The target is the nickel uptake substrate-specific transmembrane region from Planctomycetaceae, or possibly one domain of it: MNSRNWIVSTKLLALLCCLTLGCGETVSDRPELGQVTGQVTFDGKPLADADVLFQPQHGRASTSKTDNDGFYKMDYLNDITGAVVGHNRVLITTGREADESNPGDGRPELLPGRYHAQTILSADVQPGSNQIDFHLTSESKVN

The starting binder is a 113-residue nanobody: DVQLVESGGGLVQPGGSLRLSCAASESTFSNFLMAWYRQGPGEQRELVAVISTDGETLYADSVKGRFTISRDNAKNMVYLLMSNLRPEDTAVYYCNRLFGRPWGQGTQVTVSS

The two are predicted to dock like this:
Amino acid sequence: MNSRNWIVSTKLLALLCCLTLGCGETVSDRPELGQVTGQVTFDGKPLADADVLFQPQHGRASTSKTDNDGFYKMDYLNDITGAVVGHNRVLITTGREADESNPGDGRPELLPGRYHAQTILSADVQPGSNQIDFHLTSESKVN
Amino acid sequence: DVQLVESGGGLVQPGGSLRLSCAASESTFSNFLMAWYRQGPGEQRELVAVISTDGETLYADSVKGRFTISRDNAKNMVYLLMSNLRPEDTAVYYCNRLFGRPWGQGTQVTVSS
Repeated sequence: MNSRNWIVSTKLLALLCCLTLGCGETVSDRPELGQVTGQVTFDGKPLADADVLFQPQHGRASTSKTDNDGFYKMDYLNDITGAVVGHNRVLITTGREADESNPGDGRPELLPGRYHAQTILSADVQPGSNQIDFHLTSESKVN
Repeated sequence: DVQLVESGGGLVQPGGSLRLSCAASESTFSNFLMAWYRQGPGEQRELVAVISTDGETLYADSVKGRFTISRDNAKNMVYLLMSNLRPEDTAVYYCNRLFGRPWGQGTQVTVSS
């Protein structure tokens, strides 16, 4: 019936639309994604509770948070996993606010700027599964 | 309780400029990277720019060279100077900590001739 296949009117609309972009086309609302997992360490130790962002050249970033052992799995949307295929700049941060429920749970940013606002981190995401680890250091000599 | 108040949006012609402002609480602002995001019609929210406490910046490729993020740590303010605006920059713009929640109401920017 009627449903989402209103592309119908759209089929006609697409023809009408000789008028607009998208004429005769179906629109994908999702880029190609690769599944991404990995581990983050800092000075050789698992980095827990860190936020990880994969920023593609175009489009929506994927995000994740590392677990107690430093492992992460990238999420593109709430119920859609992965990161956009292609070259991604990677930002990793540790800062968080304390809240009323957990007053001592706040944490300042511990990582140097080369891992976030001036990031040297990147990842080339392939279709399918990707395991990408980040071995971060407090020393600037390790790249 | 975190409060973020974005302002400075409006209607502008292609090629025009706008300056967005963001007032944040000190606890949200002081020791955190701040960011601007945007959400266009029918789109997901995307990262636009990031600024560290030390003023280091990162921009999405789509806005690099046209937008400038800045911060005033004494006033807990973040700004986004947008120039050479294009229709695809039409969106609601939000500020927050990088990865922060909750979101403010945002400020609408519409680029249309």

The site spans target strand residues, including D51, L53, T63, R89, L91 and T93, and loops carrying G95 to E100 and H116 to T119. The nanobody meets it with all three CDR loops and part of its framework. Numbering runs sequentially along each chain rather than by an antibody scheme. Every structure and binding effect here is a computed best guess, not a measurement.

How would you describe the impact of the CDR2 mutation E56T on binding? Strongly negative, most likely. The binder's E56 lies against target Q118, and with threonine there the nanobody has no reliable placement. A short, branched side chain may be unable to reach that surface, though one lost contact hardly explains so large a drop.

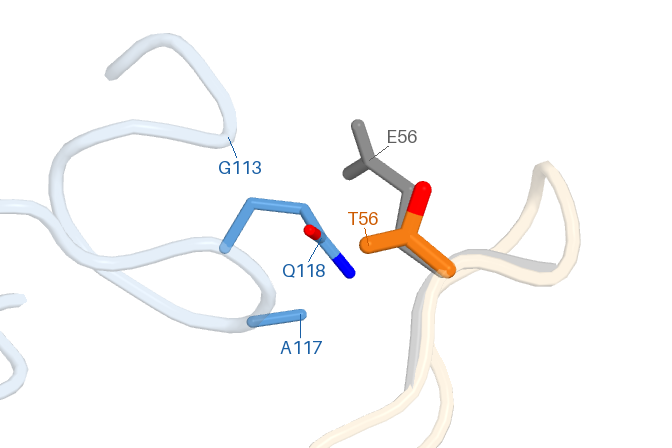
E56T on the earlier pose, near target A117 and Q118, with the old side chain gray, the new one orange and target residues blue. The close-ups each come from a single predicted structure, whose polar contacts are dashed; some don't hold up in repeat predictions, and the text doesn't count them.

Is the F32Y variant predicted to be the better binder? No, it is predicted to be far worse. In CDR1, F32 rests on the target's G95, R96 and E97. Tyrosine adds only a hydroxyl, yet the complex becomes uncertain, which suggests little room for a longer, polar-tipped ring.

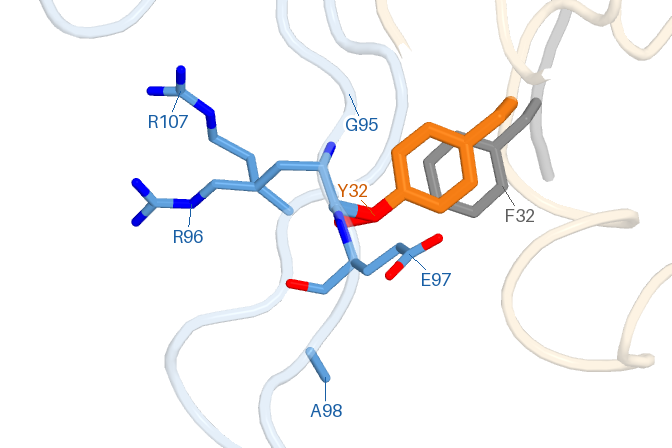
F32Y beside target G95, R96 and E97.

If L33N were the only difference from the best design so far, would binding stay the same? No, it is expected to fall sharply. CDR1's L33 sits against target H116, while the asparagine variant finds no convincing pose. The two side chains are similar in size, so the likely problem is a polar amide where a greasy surface fits.

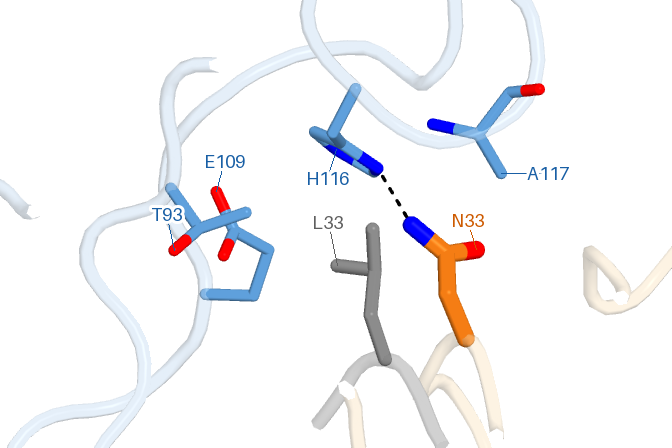
L33N with target T93, E109 and H116.

Does a variant with both T57W and F99H bind more tightly? No, much less tightly, by prediction. T57 in CDR2 only grazes target A117, whereas F99 in CDR3 covers target D51, V52, L53 and T63. With both changed, no dependable pose emerges. A more polar ring at 99 is a plausible cause, but so is the bulky tryptophan at 57.

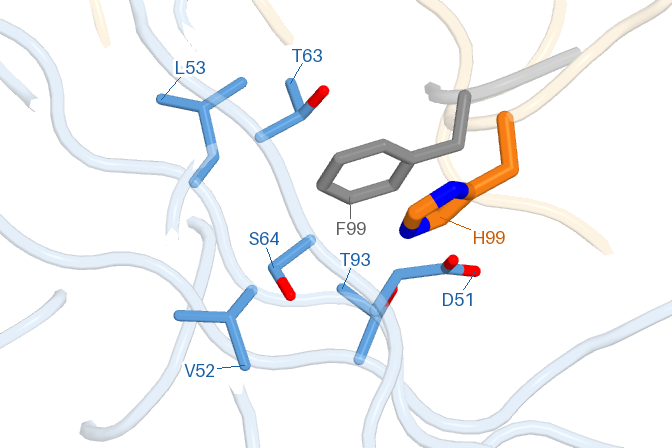
F99H on the earlier pose, near target D51, V52, L53 and T63.

If N31F were made, would binding suffer? No, predicted binding improves greatly. N31 in CDR1 just brushes target E109, but phenylalanine lies along target G106, R107 and P108. Flat rings sit well against backbone and proline, so this one probably exploits a surface that asparagine leaves unused. N31F joins the best design so far.

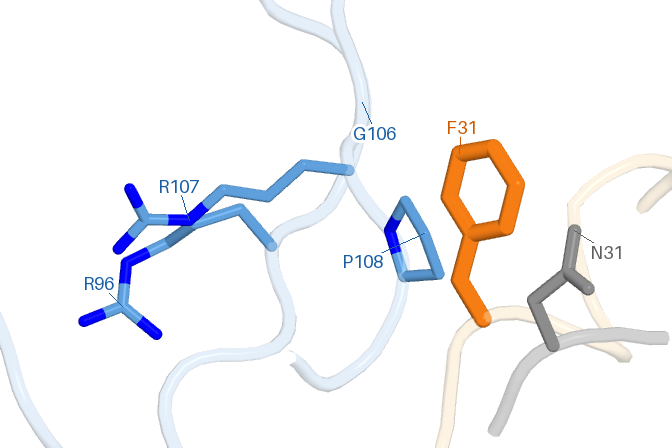
N31F alongside target G106, R107 and P108.

What impact would F31M then have? A negative one, most likely. Methionine keeps the contact with target P108 but loses G106 and R107. Being hydrophobic seems insufficient here, as a flexible chain covers less of the loop than a broad ring. F31 stays.

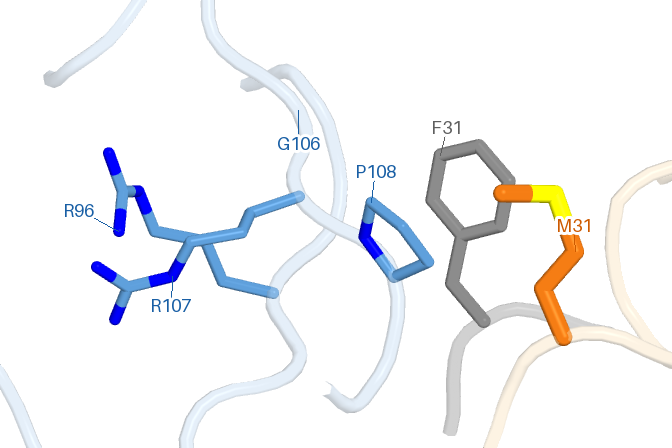
F31M near target G106, R107 and P108.

Is a variant combining L33I and F99D predicted to bind better? No, far worse. In the best design so far, L33 touches target T93, E109 and H116, and F99 has added T93 to its strand contacts. The double mutant cannot be placed with confidence. Aspartate would bring a negative charge near target D51, and isoleucine branches closer to the backbone than leucine does. Either could be responsible.

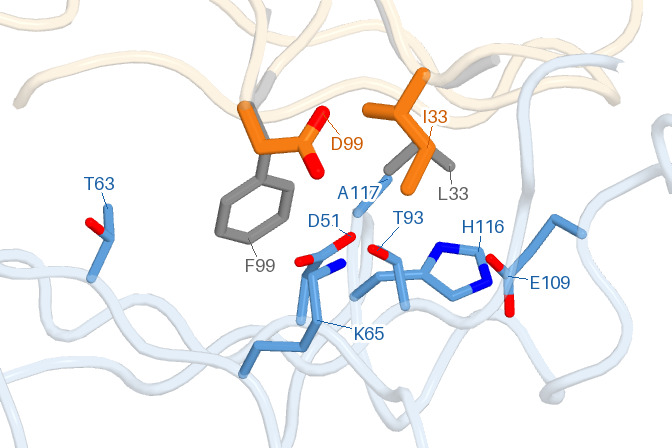
F99D and L33I on the earlier pose, with target D51, T63, T93 and H116.

If F32L and L58Y were the only differences, would binding remain the same? No, it is predicted to increase. L32 keeps the contacts F32 now makes with target R96 and E97. In CDR2, Y58 retains leucine's contacts with target R89, L91 and A117, reaches Q55 and hydrogen bonds to R89. Elsewhere, the binder's D61 regains a salt bridge with R89, while its L47 loses touch with Q55.

Tyrosine suits a patch that mixes greasy and polar groups, but neither mutation is tested alone, so the credit belongs to the pair. Both are carried forward.

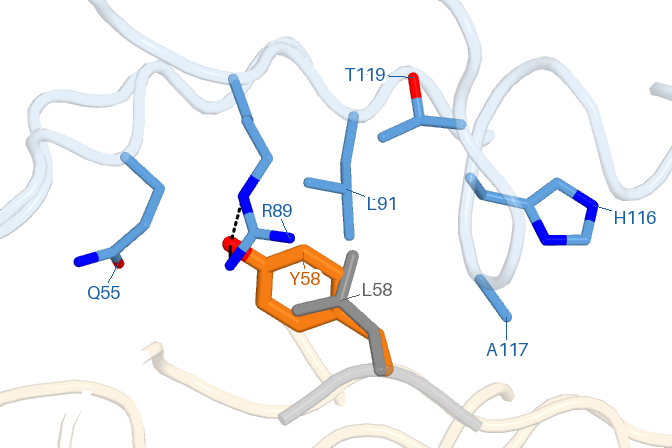
L58Y among target Q55, R89, L91 and A117.

Does a variant with L33K and L98A bind more tightly than the best design so far? No, it is modelled as binding far more weakly. L33 lies on target T93, E109 and H116, and CDR3's L98 lightly touches target L53, L91 and T93. Lysine might in principle pair with E109, but no trustworthy pose appears. Burying a charge could be costly, as could the space left by alanine.

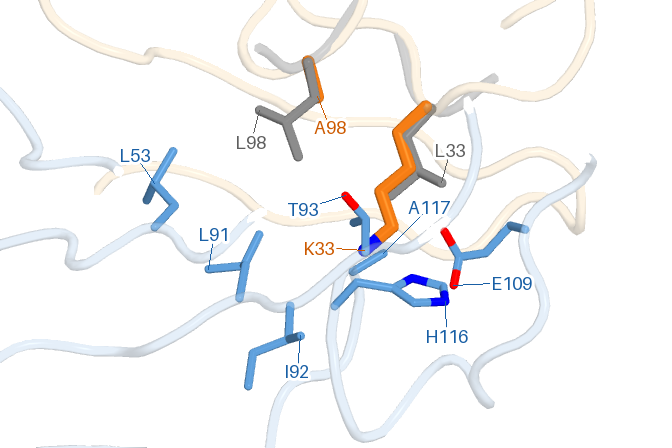
L33K and L98A on the earlier pose, near target L53, T93, E109 and H116.

Would binding suffer with F99R? Yes, the prediction is that it suffers badly. Arginine forms a salt bridge with target D51 and still touches T63, but gives up phenylalanine's contacts with V52 and L53. The binder's E46 and Y59 also lose hydrogen bonds to target G59 and R89, respectively. An ion pair apparently cannot replace the ring's hydrophobic packing.

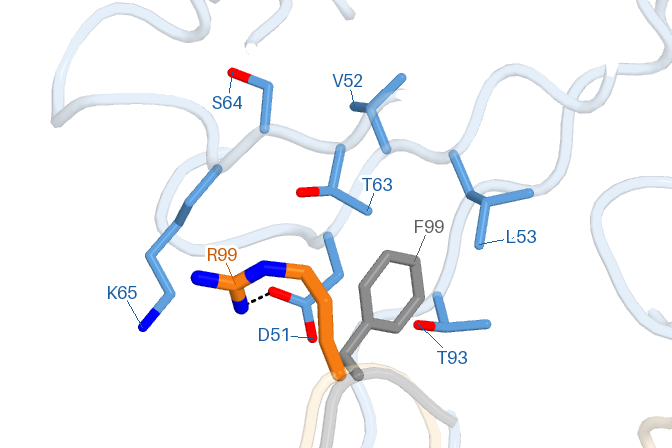
F99R with target D51, V52, L53 and T63.

How would you describe the impact of L33F? Very negative, most likely. Leucine's fit against target T93, E109 and H116 gives way to an unresolved binding pose. Phenylalanine is hydrophobic too, so together with L33N this suggests that the spot is selective for shape as well as chemistry.

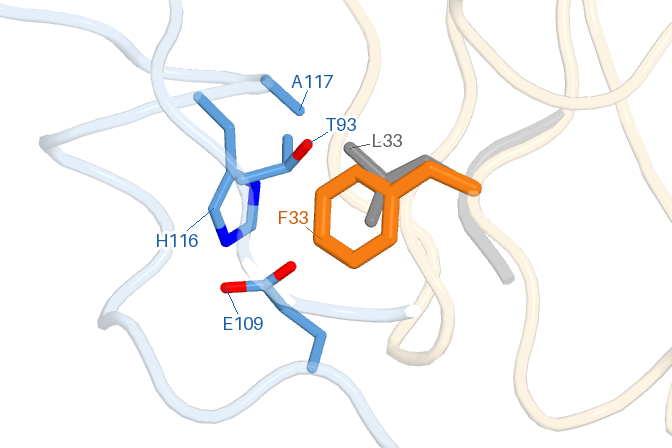
L33F on the earlier pose, beside target T93, E109 and H116.

Is the T53S variant predicted to be the better binder? Yes, it comes out ahead. Neither threonine nor serine at this CDR2 position makes a lasting contact with the target. Elsewhere, the binder's L32 gains target G95, its F31 loses P108, its L33 loses E109, and its D1 moves near the like-charged target D99. Removing a methyl may let the loops settle differently, but these contacts do not explain the gain. T53S is kept.

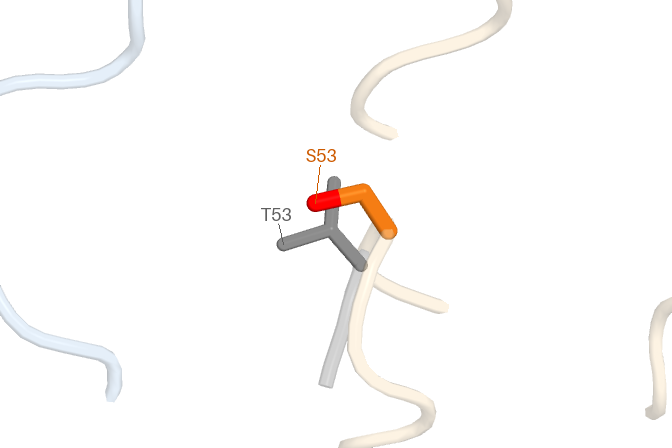
T53S, with no target residue close enough to be drawn.

If E56N were the only change, would binding hold? No, it is expected to decrease. Asparagine still touches target Q118, so the contacts offer no clear reason. Like threonine earlier, it is shorter than glutamate and uncharged, so reach, charge or both may matter.

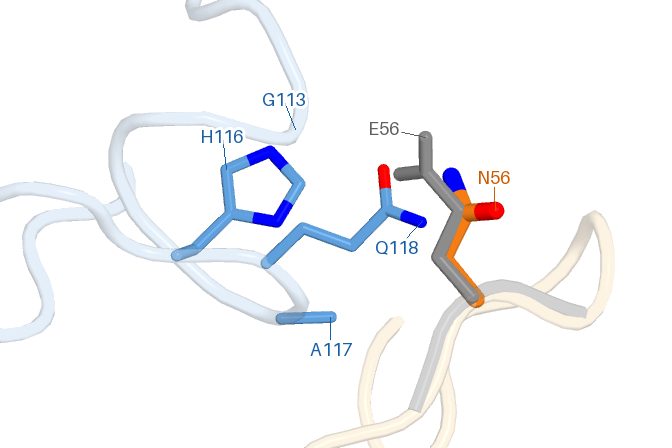
E56N near target H116, A117 and Q118.

Does the F29Y variant bind more tightly? No, less tightly, according to the prediction. Either ring at this CDR1 position only skims target E97. Further off, the binder's R45 gains a backbone hydrogen bond to target R60, and its D1 moves away from target D99. However, its E46 loses a hydrogen bond to G59 and its Y58 leaves T119. The hydroxyl may act indirectly by shifting how the nanobody sits.

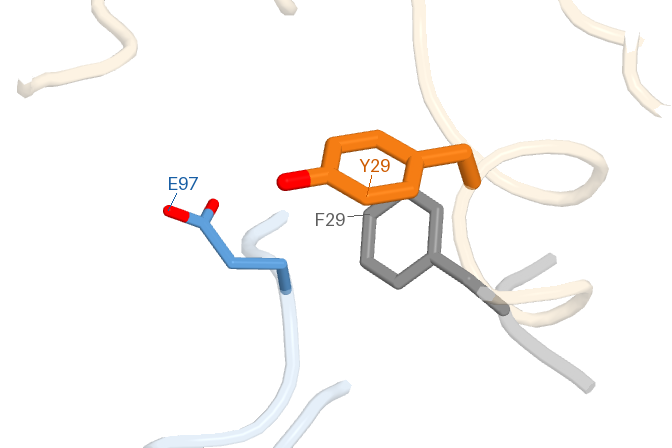
F29Y near target E97, with the old binder laid onto the new pose.

If E26Q were made, would binding suffer? No, it is predicted to hold about steady. CDR1's E26 lies near target E100, and glutamine replaces that like-charge pairing with a neutral contact. The repulsion presumably costs little, perhaps because water screens it. The mutation is not carried forward.

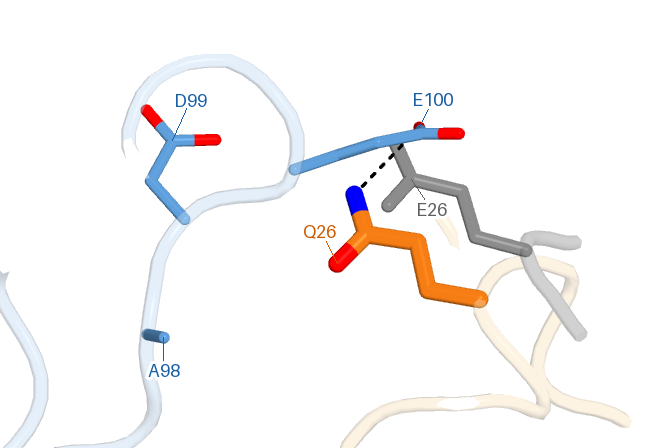
E26Q beside target A98, D99 and E100.

What is the impact of S52A on binding? Most likely a large loss. S52 in CDR2 makes glancing contact with target H116 and A117, and alanine retains only the latter. That seems too little to account for the result, though the serine hydroxyl may help hold the loop in shape.

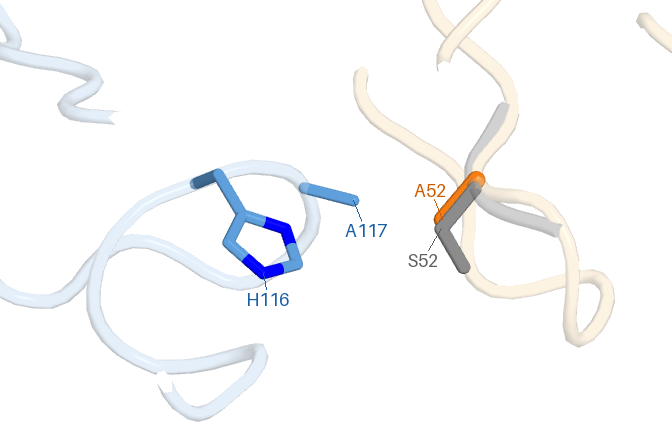
S52A near target H116 and A117.

The best design overall carries N31F, F32L, T53S and L58Y. It has a confidently modelled interface and is predicted to bind far better than the start: DVQLVESGGGLVQPGGSLRLSCAASESTFSFLLMAWYRQGPGEQRELVAVISSDGETYYADSVKGRFTISRDNAKNMVYLLMSNLRPEDTAVYYCNRLFGRPWGQGTQVTVSS

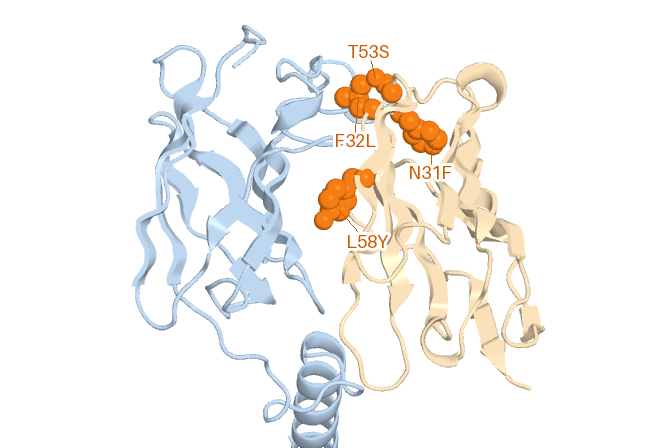
The final complex, with the target pale blue, the binder pale orange and side chains that differ from the start as orange spheres.

The predictions favor a binder that lays well-fitted hydrophobic side chains across this site. The clearest cases are phenylalanine at binder position 99, over target D51, V52, L53 and T63, and leucine at 33, against target T93 and H116. They also favor leucine at 32, on target G95 to E97, together with tyrosine at 58, across target Q55, R89, L91 and A117. Phenylalanine is preferred at 31, although its loop contacts do not persist in the final model.

Around these, the favored binder keeps E56 on target Q118, serines at 52 and 53, and phenylalanine at 29. Its R97 salt bridge to target E97 and its framework contacts through Q44, E46 and L47 are part of the interface but are never tested by mutation. The predictions argue against polar or bulkier residues at 33, trading the ring at 99 for a charge, tyrosine at 29 or 32, and shorter neutral side chains at 56.